Target, dodecin from Halobacteria: MGETIKVIELVGTSTDSWEDAAQNALNDADELLENLSGIEIESQTADIEDGQIERYKTTVHVAFALQDR

Starting antibody Fv: VH: QVQLPESGPRLVKPSETLSLTCSVSGEPMSKGIILWTWIRQHPGKGLEWIGNIFVNGITRYSPSLKTRLTISIDTSKNQFYLRLNSATAADTAVYYCARDGGEDDDGSIIYEGMNVWGQGTTVTVSS VL: DIVMTQSPLSLPVTPGEPASISCRSSQSLQNFAGSNELDWYLQKPGQSPQLLIYLASIRFSGVPDRFSGSGSGTYFTLKISRVEAEDVGVYYCMQDLKTPHTFGQGTKVEIK

Predicted structure:
């Protein structure tokens, strides 16, 4: 078995927080990939309307081991 | 078999908008986590990454093009698009769309680089 | 931006001979999990690019085993153990670590 770890970039969104946005991105990855081992936060941004944050956006890099090869 | 033909006008006048369509066939775009990507190649030169879009509409753009660039997706038409405003002669290139990610023959999701490319379409920006 | 530099830019070969192409990056391509985000593409004459190698050393499905990739950090090599006529074209390395993703200038491999 190889020890090769691929990292993919995903963006999650949330009306609640940057942390929830990151979790949403991770949930998407978890549905499609196996052997997830970590995330790295690349950026946190937000859409603003009327002086309020409307939507949190968290860009993550998700690490997973290659398999099914 | 997944195919990604590009289409759009071959001649664009300076200051006008360059608009291209990538039509995805052989799989629905709404399936999985896939980065739908635009790449270009200037005459006699190498490859340049332009940007990409996730199926959820989130984009990443090359910083050098970001102020003029829009990439969008319409999953109901199974298409994604490139729009580059204020075209100049420097935008003359062959434009490719590509898929990063996807499914193999047994339905497993793959993330192995840009594994499917369109045939390319030449766009000339000239008076 | 991460600058990718290929060498040589032109590589005439005789069929059956080995070929080697190098790619250097201005920054380490090792991701936070320790893998190197470097891909190799081939653009045959008149064709779109095609994926050969990803993560520095893993052959994409269907790529002949005469192609091999190696390297880490900032220096990477693509080798063709015995060049065949169908291998002619322009080879590109690309870093997949950070946006904007960037390509090397290309190495033109041709039969002399």
């Amino acid at each position: 078995m190889g020890e090769t770890i691929k990292v993919i970039e995903l963006v999650g969104t949330s009306t609640d927080s940057w942390e929830d946005a990151a979790q949403n991105a991770l949930n998407d990855a978890d549905e499609l990939l196996e052997n997830l081992s970590g995330i790295e936060i690349e950026s946190q941004t937000a859409d603003i309307e009327d002086g309020q944050i409307e939507r949190y956006k968290t860009t993550v890099h998700v690490a997973f081991a290659l398999q099914d090869r | 078999q997944v195919q990604l033909p590009e289409s759009g006008p071959r001649l664009v006048k300076p200051s006008e908008t360059l608009s291209l369509t990538c039509s995805v066939s052989g799989e629905p775009m709404s399936k999985g986590i896939i980065l739908w990507t635009w790449i270009r190649q200037h005459p006699g030169k190498g490859l340049e990454w332009i940007g990409n879009i996730f199926v959820n509409g989130i984009t990443r753009y090359s910083p050098s093009l970001k102020t003029r660039l829009t990439i969008s997706i319409d999953t109901s038409k199974n298409q994604f698009y490139l729009r580059l405003n204020s075209a100049t002669a420097a935008d003359t290139a062959v434009y490719y769309c590509a898929r990063d990610g996807g499914e193999d023959d047994d339905g497993s999701i793959i993330y192995e680089g840009m594994n499917v490319w369109g045939q390319g379409t030449t766009v000339t920006v000239s008076s | 931006d991460i600058v990718m530099t290929q060498s040589p830019l032109s590589l005439p070969v005789t069929p059956g001979e080995p070929a080697s192409i190098s790619c250097r990056s201005s920054q380490s391509l090792q991701n936070f999990a320790g893998s190197n985000e470097l891909d190799w593409y081939l653009q045959k004459p008149g064709q779109s690019p095609q994926l050969l190698i990803y993560l520095a050393s893993i052959r994409f499905s269907g790529v002949p085993d005469r192609f091999s990739g190696s390297g880490s950090g900032t220096y990477f090599t693509l080798k063709i153990s015995r060049v065949e006529a169908e291998d002619v074209g322009v080879y590109y390395c690309m870093q997949d670590l950070k946006t904007p993703h960037t390509f090397g200038q290309g190495t033109k491999v041709e039969i002399k």

Residues are numbered sequentially along each chain, not by an antibody convention. Binder residues carry a VH or VL label, and all others belong to dodecin. Every structure and binding change here is a computational prediction, not an experimental observation.

The site centers on the target strand running from Ile5 to Leu10. In the starting model, VL Asn31 and VL Ser35 hydrogen-bond to the backbone of Ile5, and VL Glu37 to that of Val7. Target Lys6 forms salt bridges with VL Glu37 and VL Asp96, while VL Phe32 lies across the neighboring strands. VH Ile33, VH Phe54 and VH Tyr111 meet hydrophobic target side chains, VH Arg60 pairs with Glu9, and VH Asp104 pairs with Arg69. Each step is made on, and compared with, the current lead, which is initially the starting design.

## Step 1: VL 31 and 32

VL p.Asn31Asp with VL p.Phe32Gln is predicted to impair binding. Both positions sit in CDR-L1. In the current lead, VL Asn31 bonds to the Ile5 backbone and rests against Val7, and the VL Phe32 ring covers a patch formed by Val7, Gly38, Ile39, Glu40, His61 and Ala63.

The variant cannot be placed reliably on the target, so its contacts are unknown. Aspartate lacks the amide hydrogen-bond donor and glutamine lacks the flat nonpolar face, and either loss could matter. Neither substitution is kept.

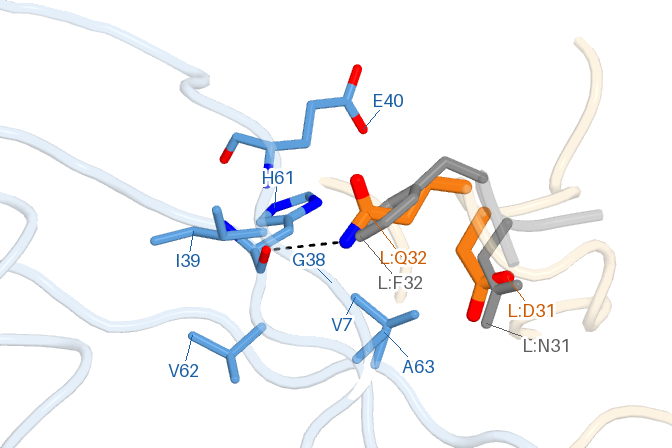
VL p.Asn31Asp and p.Phe32Gln beside target Val7, Glu40, His61 and Ala63, with old side chains in gray, new ones in orange and target residues in blue. In every panel, a dashed line is a polar contact in that particular model; the description keeps to bonds found in a majority of the models.

## Step 2: VH 58 and 111

The calculation disfavors VH p.Ile58Val combined with VH p.Tyr111Asp. VH Ile58, in CDR-H2, only grazes Val11, whereas VH Tyr111, in CDR-H3, lies against Ile8 and Phe64. No dependable structure emerges for the variant. A short carboxylate may be costly to hold near those hydrophobic residues, but its effect cannot be separated from that of the valine. The current lead stands.

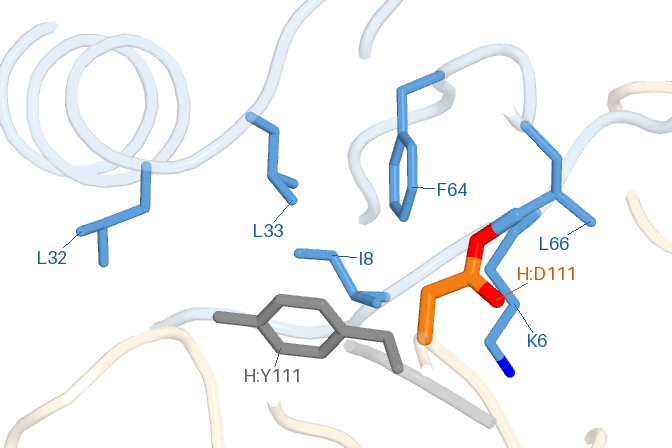
VH p.Tyr111Asp among target Lys6, Ile8, Phe64 and Leu66.

## Step 3: VL 37

On its own, VL p.Glu37Gly comes out behind in the prediction. This CDR-L1 glutamate both pairs with the charge of Lys6 and hydrogen-bonds to the Val7 backbone. The variant's binding geometry is uncertain, but glycine has no side chain for either job and may also loosen the loop. The step does not reveal which loss weighs most, and the glutamate stays.

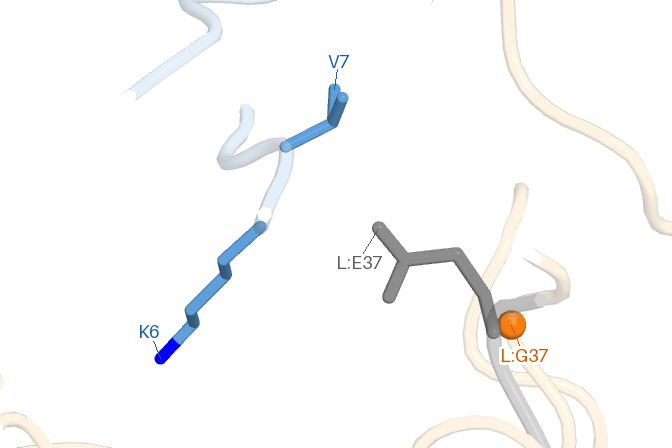
VL p.Glu37Gly next to target Lys6 and Val7.

## Step 4: VH 58 and VL 37

The design carrying VH p.Ile58Gln and VL p.Glu37Trp is inferior by the score. VH Ile58 has only its faint contact with Val11 to lose. At VL 37, a bulky indole replaces the carboxylate that engages Lys6 and the Val7 backbone, and it plausibly fits poorly against this polar part of the strand. That remains an inference, since the substitutions come together and the modelled complex is unreliable. Both are dropped.

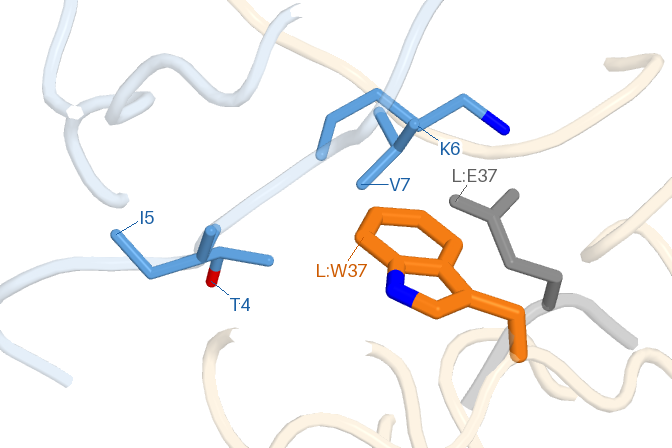
VL p.Glu37Trp alongside target Thr4, Ile5, Lys6 and Val7.

## Step 5: VH 33 and 111

VH p.Ile33Val plus VH p.Tyr111Ser comes out about level in the prediction. In CDR-H1, the shorter VH Val33 keeps just a trace of the isoleucine's contact with Leu32. VH Ser111 gives up the tyrosine's packing against Ile8 and Phe64 and merely brushes Lys6 and Leu66. The salt bridge from VH Asp104 to Arg69 also disappears.

The contacts do not explain why these losses cost so little, though the result suggests that the ring at VH 111 is dispensable. The current lead is unchanged.

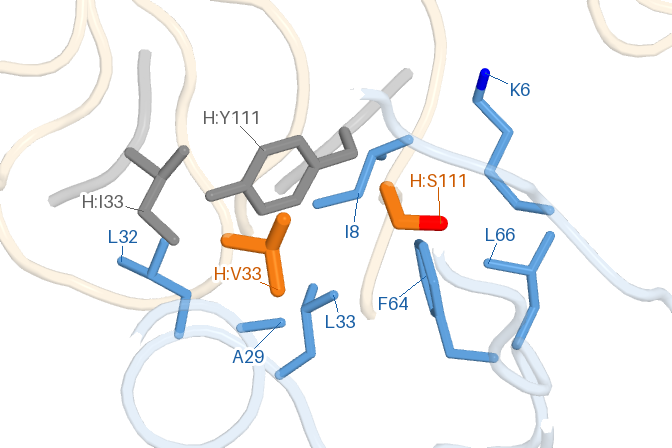
VH p.Ile33Val and p.Tyr111Ser with target Lys6, Ile8, Leu32, Phe64 and Leu66.

## Step 6: VL 32

The single substitution VL p.Phe32Tyr is disfavored by the calculation. It adds only a hydroxyl to the ring that spans Val7, Gly38 to Glu40, His61 and Ala63, yet the model no longer settles on a trustworthy arrangement. A likely reading is that phenylalanine fits this patch closely, leaving no room or bonding partner for an extra polar group. Phenylalanine is retained.

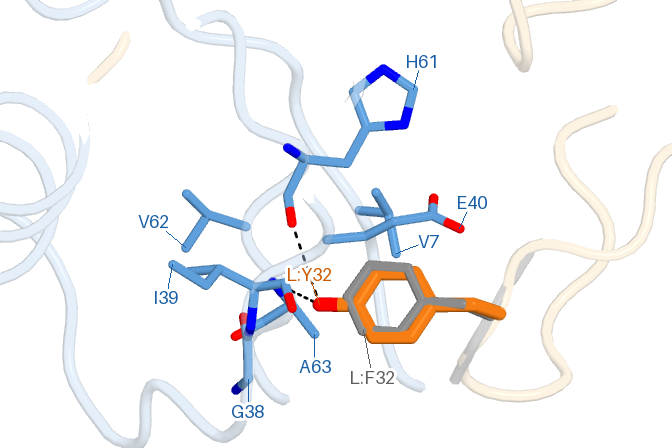
VL p.Phe32Tyr over target Val7, Gly38, Ile39, Glu40, His61 and Ala63.

## Step 7: VH 112 and VL 32

Together, VH p.Glu112Gln and VL p.Phe32Trp are predicted to impair binding. VH Glu112, in CDR-H3, has no persistent target partner at this stage, while VL Phe32 is extensively engaged. The new contacts cannot be read with confidence. Tryptophan may be too large for the patch, in keeping with the tyrosine result, although removing the VH charge could contribute. The starting design remains the current lead.

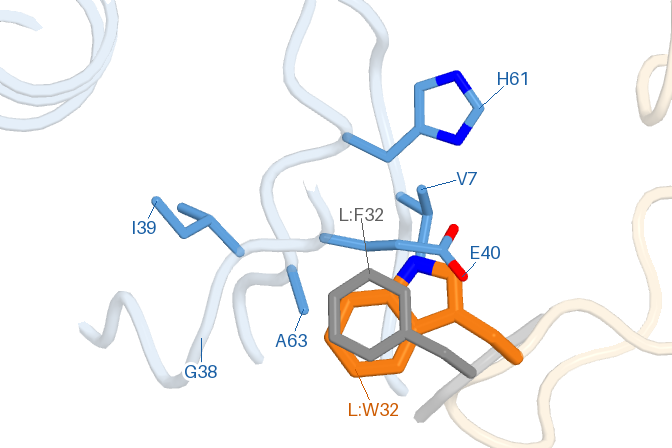
VL p.Phe32Trp near target Val7, Gly38, Glu40, His61 and Ala63.

## Step 8: VH 108 and 109

VH p.Ser108Asn with VH p.Ile109Pro comes out ahead in the prediction. In CDR-H3, VH Ser108 has no regular contact, and the asparagine just reaches Gln67. VH Ile109 skims Leu32 and Arg69, whereas the proline skims Glu34. The bridge between VH Asp104 and Arg69 is lost.

Such light contacts do not account for the gain. Proline restricts the backbone and may hold the loop in a useful shape, but neither substitution is tested alone. Both enter the current lead.

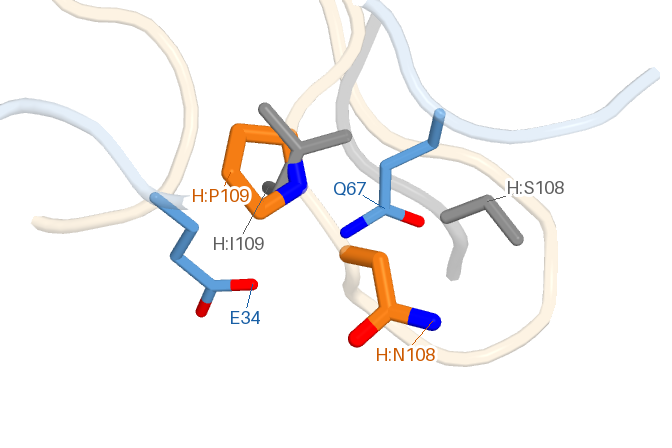
VH p.Ser108Asn and p.Ile109Pro near target Glu34 and Gln67, with the old binder superimposed on the new pose.

## Step 9: VH 111 and VL 96

Pairing VH p.Tyr111Phe with VL p.Asp96Arg gives a design that is far inferior by the score. In the current lead, VH Tyr111 rests on Lys6, Phe64 and Leu66, and VL Asp96 in CDR-L3 forms a salt bridge with Lys6.

The variant yields no credible complex. Phenylalanine removes only a hydroxyl, whereas arginine puts a long, positive side chain where an acid faces the target lysine. Charge repulsion is the more plausible cause, though it is not isolated. The pair is discarded.

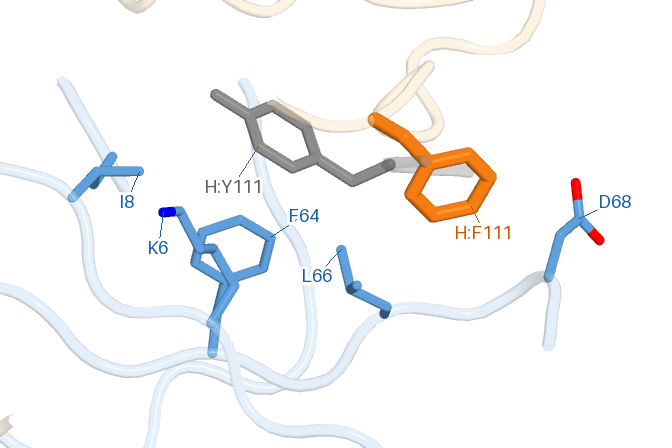
VH p.Tyr111Phe beside target Lys6, Ile8, Phe64 and Leu66.

## Step 10: VH 54 and VL 32

VH p.Phe54Leu together with VL p.Phe32Tyr falls behind in the prediction. VH Phe54, in CDR-H2, now touches Ile8, Leu10 and Leu32, and VL Phe32 still covers its patch around Val7 and His61. Where the replacements sit is unresolved. Since the tyrosine is already disfavored alone in step 6, this result says little about leucine at VH 54. Neither is carried forward.

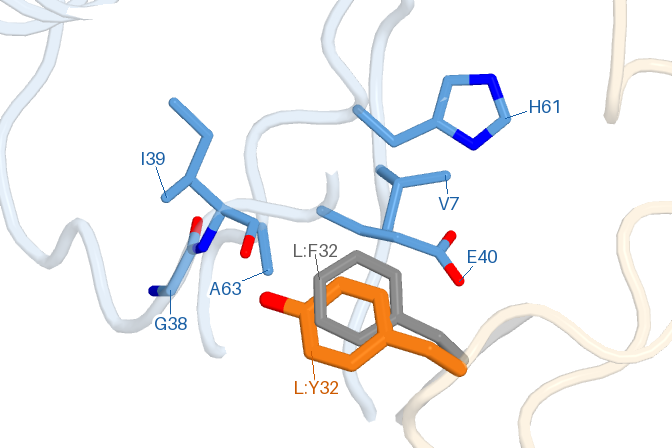
VL p.Phe32Tyr with target Val7, Ile39, Glu40, His61 and Ala63.

## Step 11: VL 31 and 54

The calculation disfavors VL p.Asn31Phe with VL p.Tyr54Phe. VL Phe31 trades the asparagine's bond to the Ile5 backbone and its Val7 contact for packing against Glu40 and His61. Its neighbors shift too: VL Phe32 loses Val7 and His61, and VL Ala33 loses Ile5. At framework position VL 54, only a marginal contact with Arg69 vanishes.

The added CDR-L1 ring appears to compete with VL Phe32, so a new contact may come at the expense of established ones. The current lead holds.

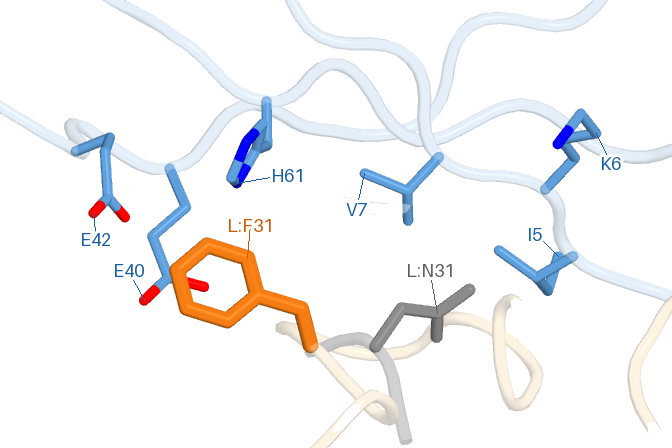
VL p.Asn31Phe among target Ile5, Val7, Glu40 and His61.

## Step 12: VL 58

VL p.Ile58Leu leaves predicted binding essentially unchanged. Either isomer at this CDR-L2 position makes only glancing contact with Thr4, as suits a conservative exchange at the rim of the interface. VL Glu37 gains some packing against Lys6, without evident benefit. The substitution is not adopted.

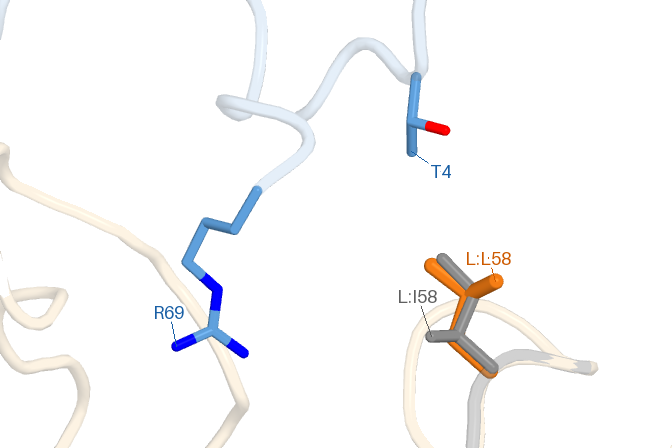
VL p.Ile58Leu with target Thr4 and Arg69.

## Step 13: VH 33 and VL 37

VH p.Ile33Ser with VL p.Glu37Asn is predicted to improve binding. VH Ile33 has no stable contact in the current lead, while VH Ser33 forms a main-chain hydrogen bond with the Leu32 backbone, perhaps because a smaller side chain allows a closer approach. VL Asn37 gives up the Lys6 salt bridge but preserves the bond to the Val7 backbone. Elsewhere, VH Phe54 leaves Ile8 and VL Asn31 loses its bond to Ile5.

Set beside glycine and tryptophan, asparagine suggests that backbone hydrogen bonding matters more than charge at VL 37. Credit for the gain cannot be divided, and both substitutions join the current lead.

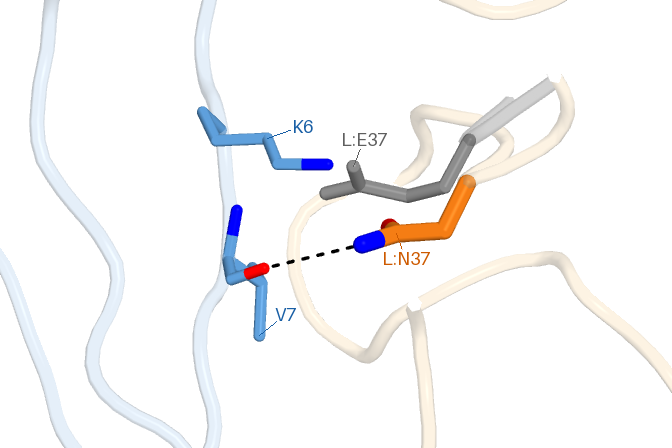
VL p.Glu37Asn beside target Lys6 and Val7.

## Step 14: VL 35

VL p.Ser35Ile comes out far behind in the prediction. The CDR-L1 serine hydrogen-bonds to the Ile5 backbone, whereas isoleucine makes only slight contact with that residue. VL Asn37 also loses its bond to Val7. A branched, nonpolar side chain probably both removes the local bond and pushes the loop off the strand. Serine stays.

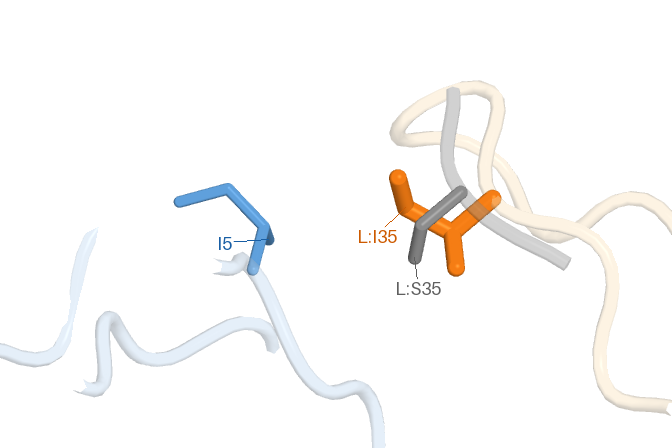
VL p.Ser35Ile next to target Ile5.

## Step 15: VH 32

The calculation favors VH p.Gly32Lys. Glycine at this CDR-H1 position hardly reaches target Leu32, while lysine lies against both Leu32 and Glu34. Its long aliphatic stem likely supplies the missing surface, and its positive charge may suit the acidic surroundings, although no salt bridge is modelled. The lysine becomes part of the current lead.

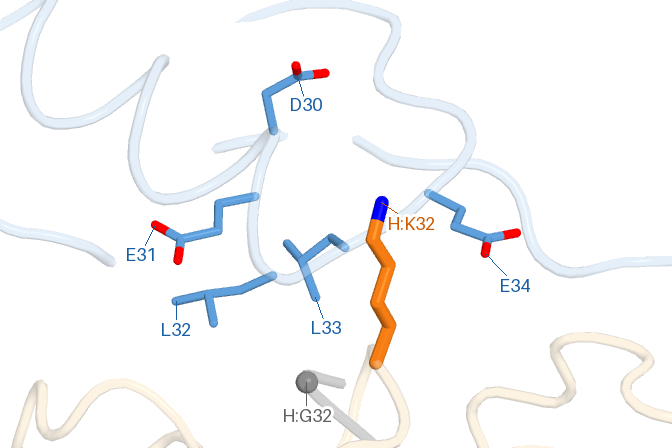
VH p.Gly32Lys alongside target Glu31, Leu32 and Glu34.

## Step 16: VH 111 and 112

With VH p.Tyr111Glu and VH p.Glu112Asp, the design is superior by the score. VH Tyr111 in the current lead bonds to the Glu34 backbone and leans on Phe64 and Leu66, and glutamate keeps only a light touch on Leu66. VH 112 switches partners: the glutamate pairs with Arg69, but the aspartate lies against Lys6 and forms a salt bridge with it.

Meanwhile VH Pro109 gains contact with Phe64, VH Ile110 meets Gln67, and VH Lys32 bonds to the Glu31 backbone, though VH Phe54 loses Leu10. CDR-H3 seems to resettle, with proline covering for the lost ring. That proline is absent in step 2, which may help explain why an acid at VH 111 fares differently there. Both substitutions are kept, and the gain belongs to the pair.

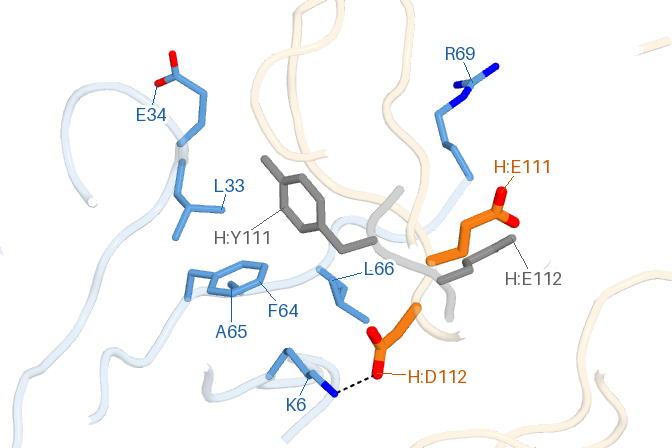
VH p.Tyr111Glu and p.Glu112Asp among target Lys6, Glu34, Phe64, Leu66 and Arg69.

## The resulting design

The step 16 design is the best overall, and its predicted binding is far better than that of the starting Fv. It carries VH p.Gly32Lys, p.Ile33Ser, p.Ser108Asn, p.Ile109Pro, p.Tyr111Glu and p.Glu112Asp, along with VL p.Glu37Asn. Its interface is modelled with confidence.

Final sequence: VH: QVQLPESGPRLVKPSETLSLTCSVSGEPMSKKSILWTWIRQHPGKGLEWIGNIFVNGITRYSPSLKTRLTISIDTSKNQFYLRLNSATAADTAVYYCARDGGEDDDGNPIEDGMNVWGQGTTVTVSS VL: DIVMTQSPLSLPVTPGEPASISCRSSQSLQNFAGSNNLDWYLQKPGQSPQLLIYLASIRFSGVPDRFSGSGSGTYFTLKISRVEAEDVGVYYCMQDLKTPHTFGQGTKVEIK

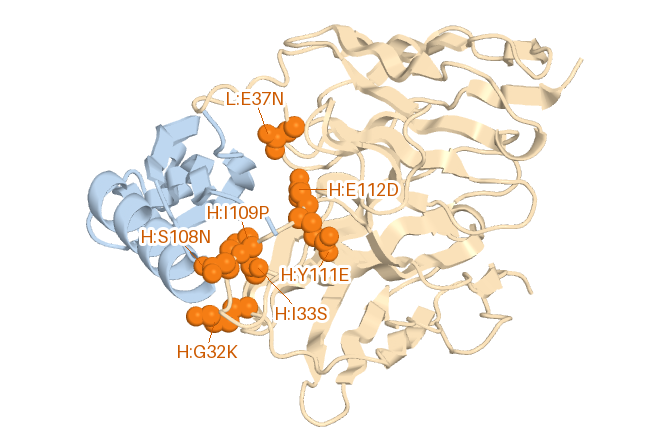
The whole final complex, with dodecin in pale blue, the binder in pale orange and side chains that differ from the start as orange spheres.

## What dodecin wants from a binder

The predictions favor a CDR-L1 that follows the target backbone, with a small hydrogen-bonding serine at VL 35 for Ile5 and a polar side chain such as asparagine at VL 37 for Val7. They prefer phenylalanine at VL 32, over the patch around Val7 and His61, and acids facing Lys6 at VL 96 and VH 112. In the final model, VL Lys98 also pairs with Glu42 and VL Thr99 bonds to Glu9, though neither position is varied.

Around target Leu32, the favored design has a long lysine at VH 32 and a small serine at VH 33, supported by VH Phe54. In CDR-H3, it meets Phe64 and Gln67 through VH Asn108, VH Pro109 and VH Ile110, with no need for a ring at VH 111.

The calculations argue most directly against isoleucine at VL 35, glycine at VL 37 and tyrosine at VL 32. Paired substitutions add less certain warnings against a positive charge at VL 96, bulky rings at VL 31 or VL 37, and glutamine or tryptophan at VL 32.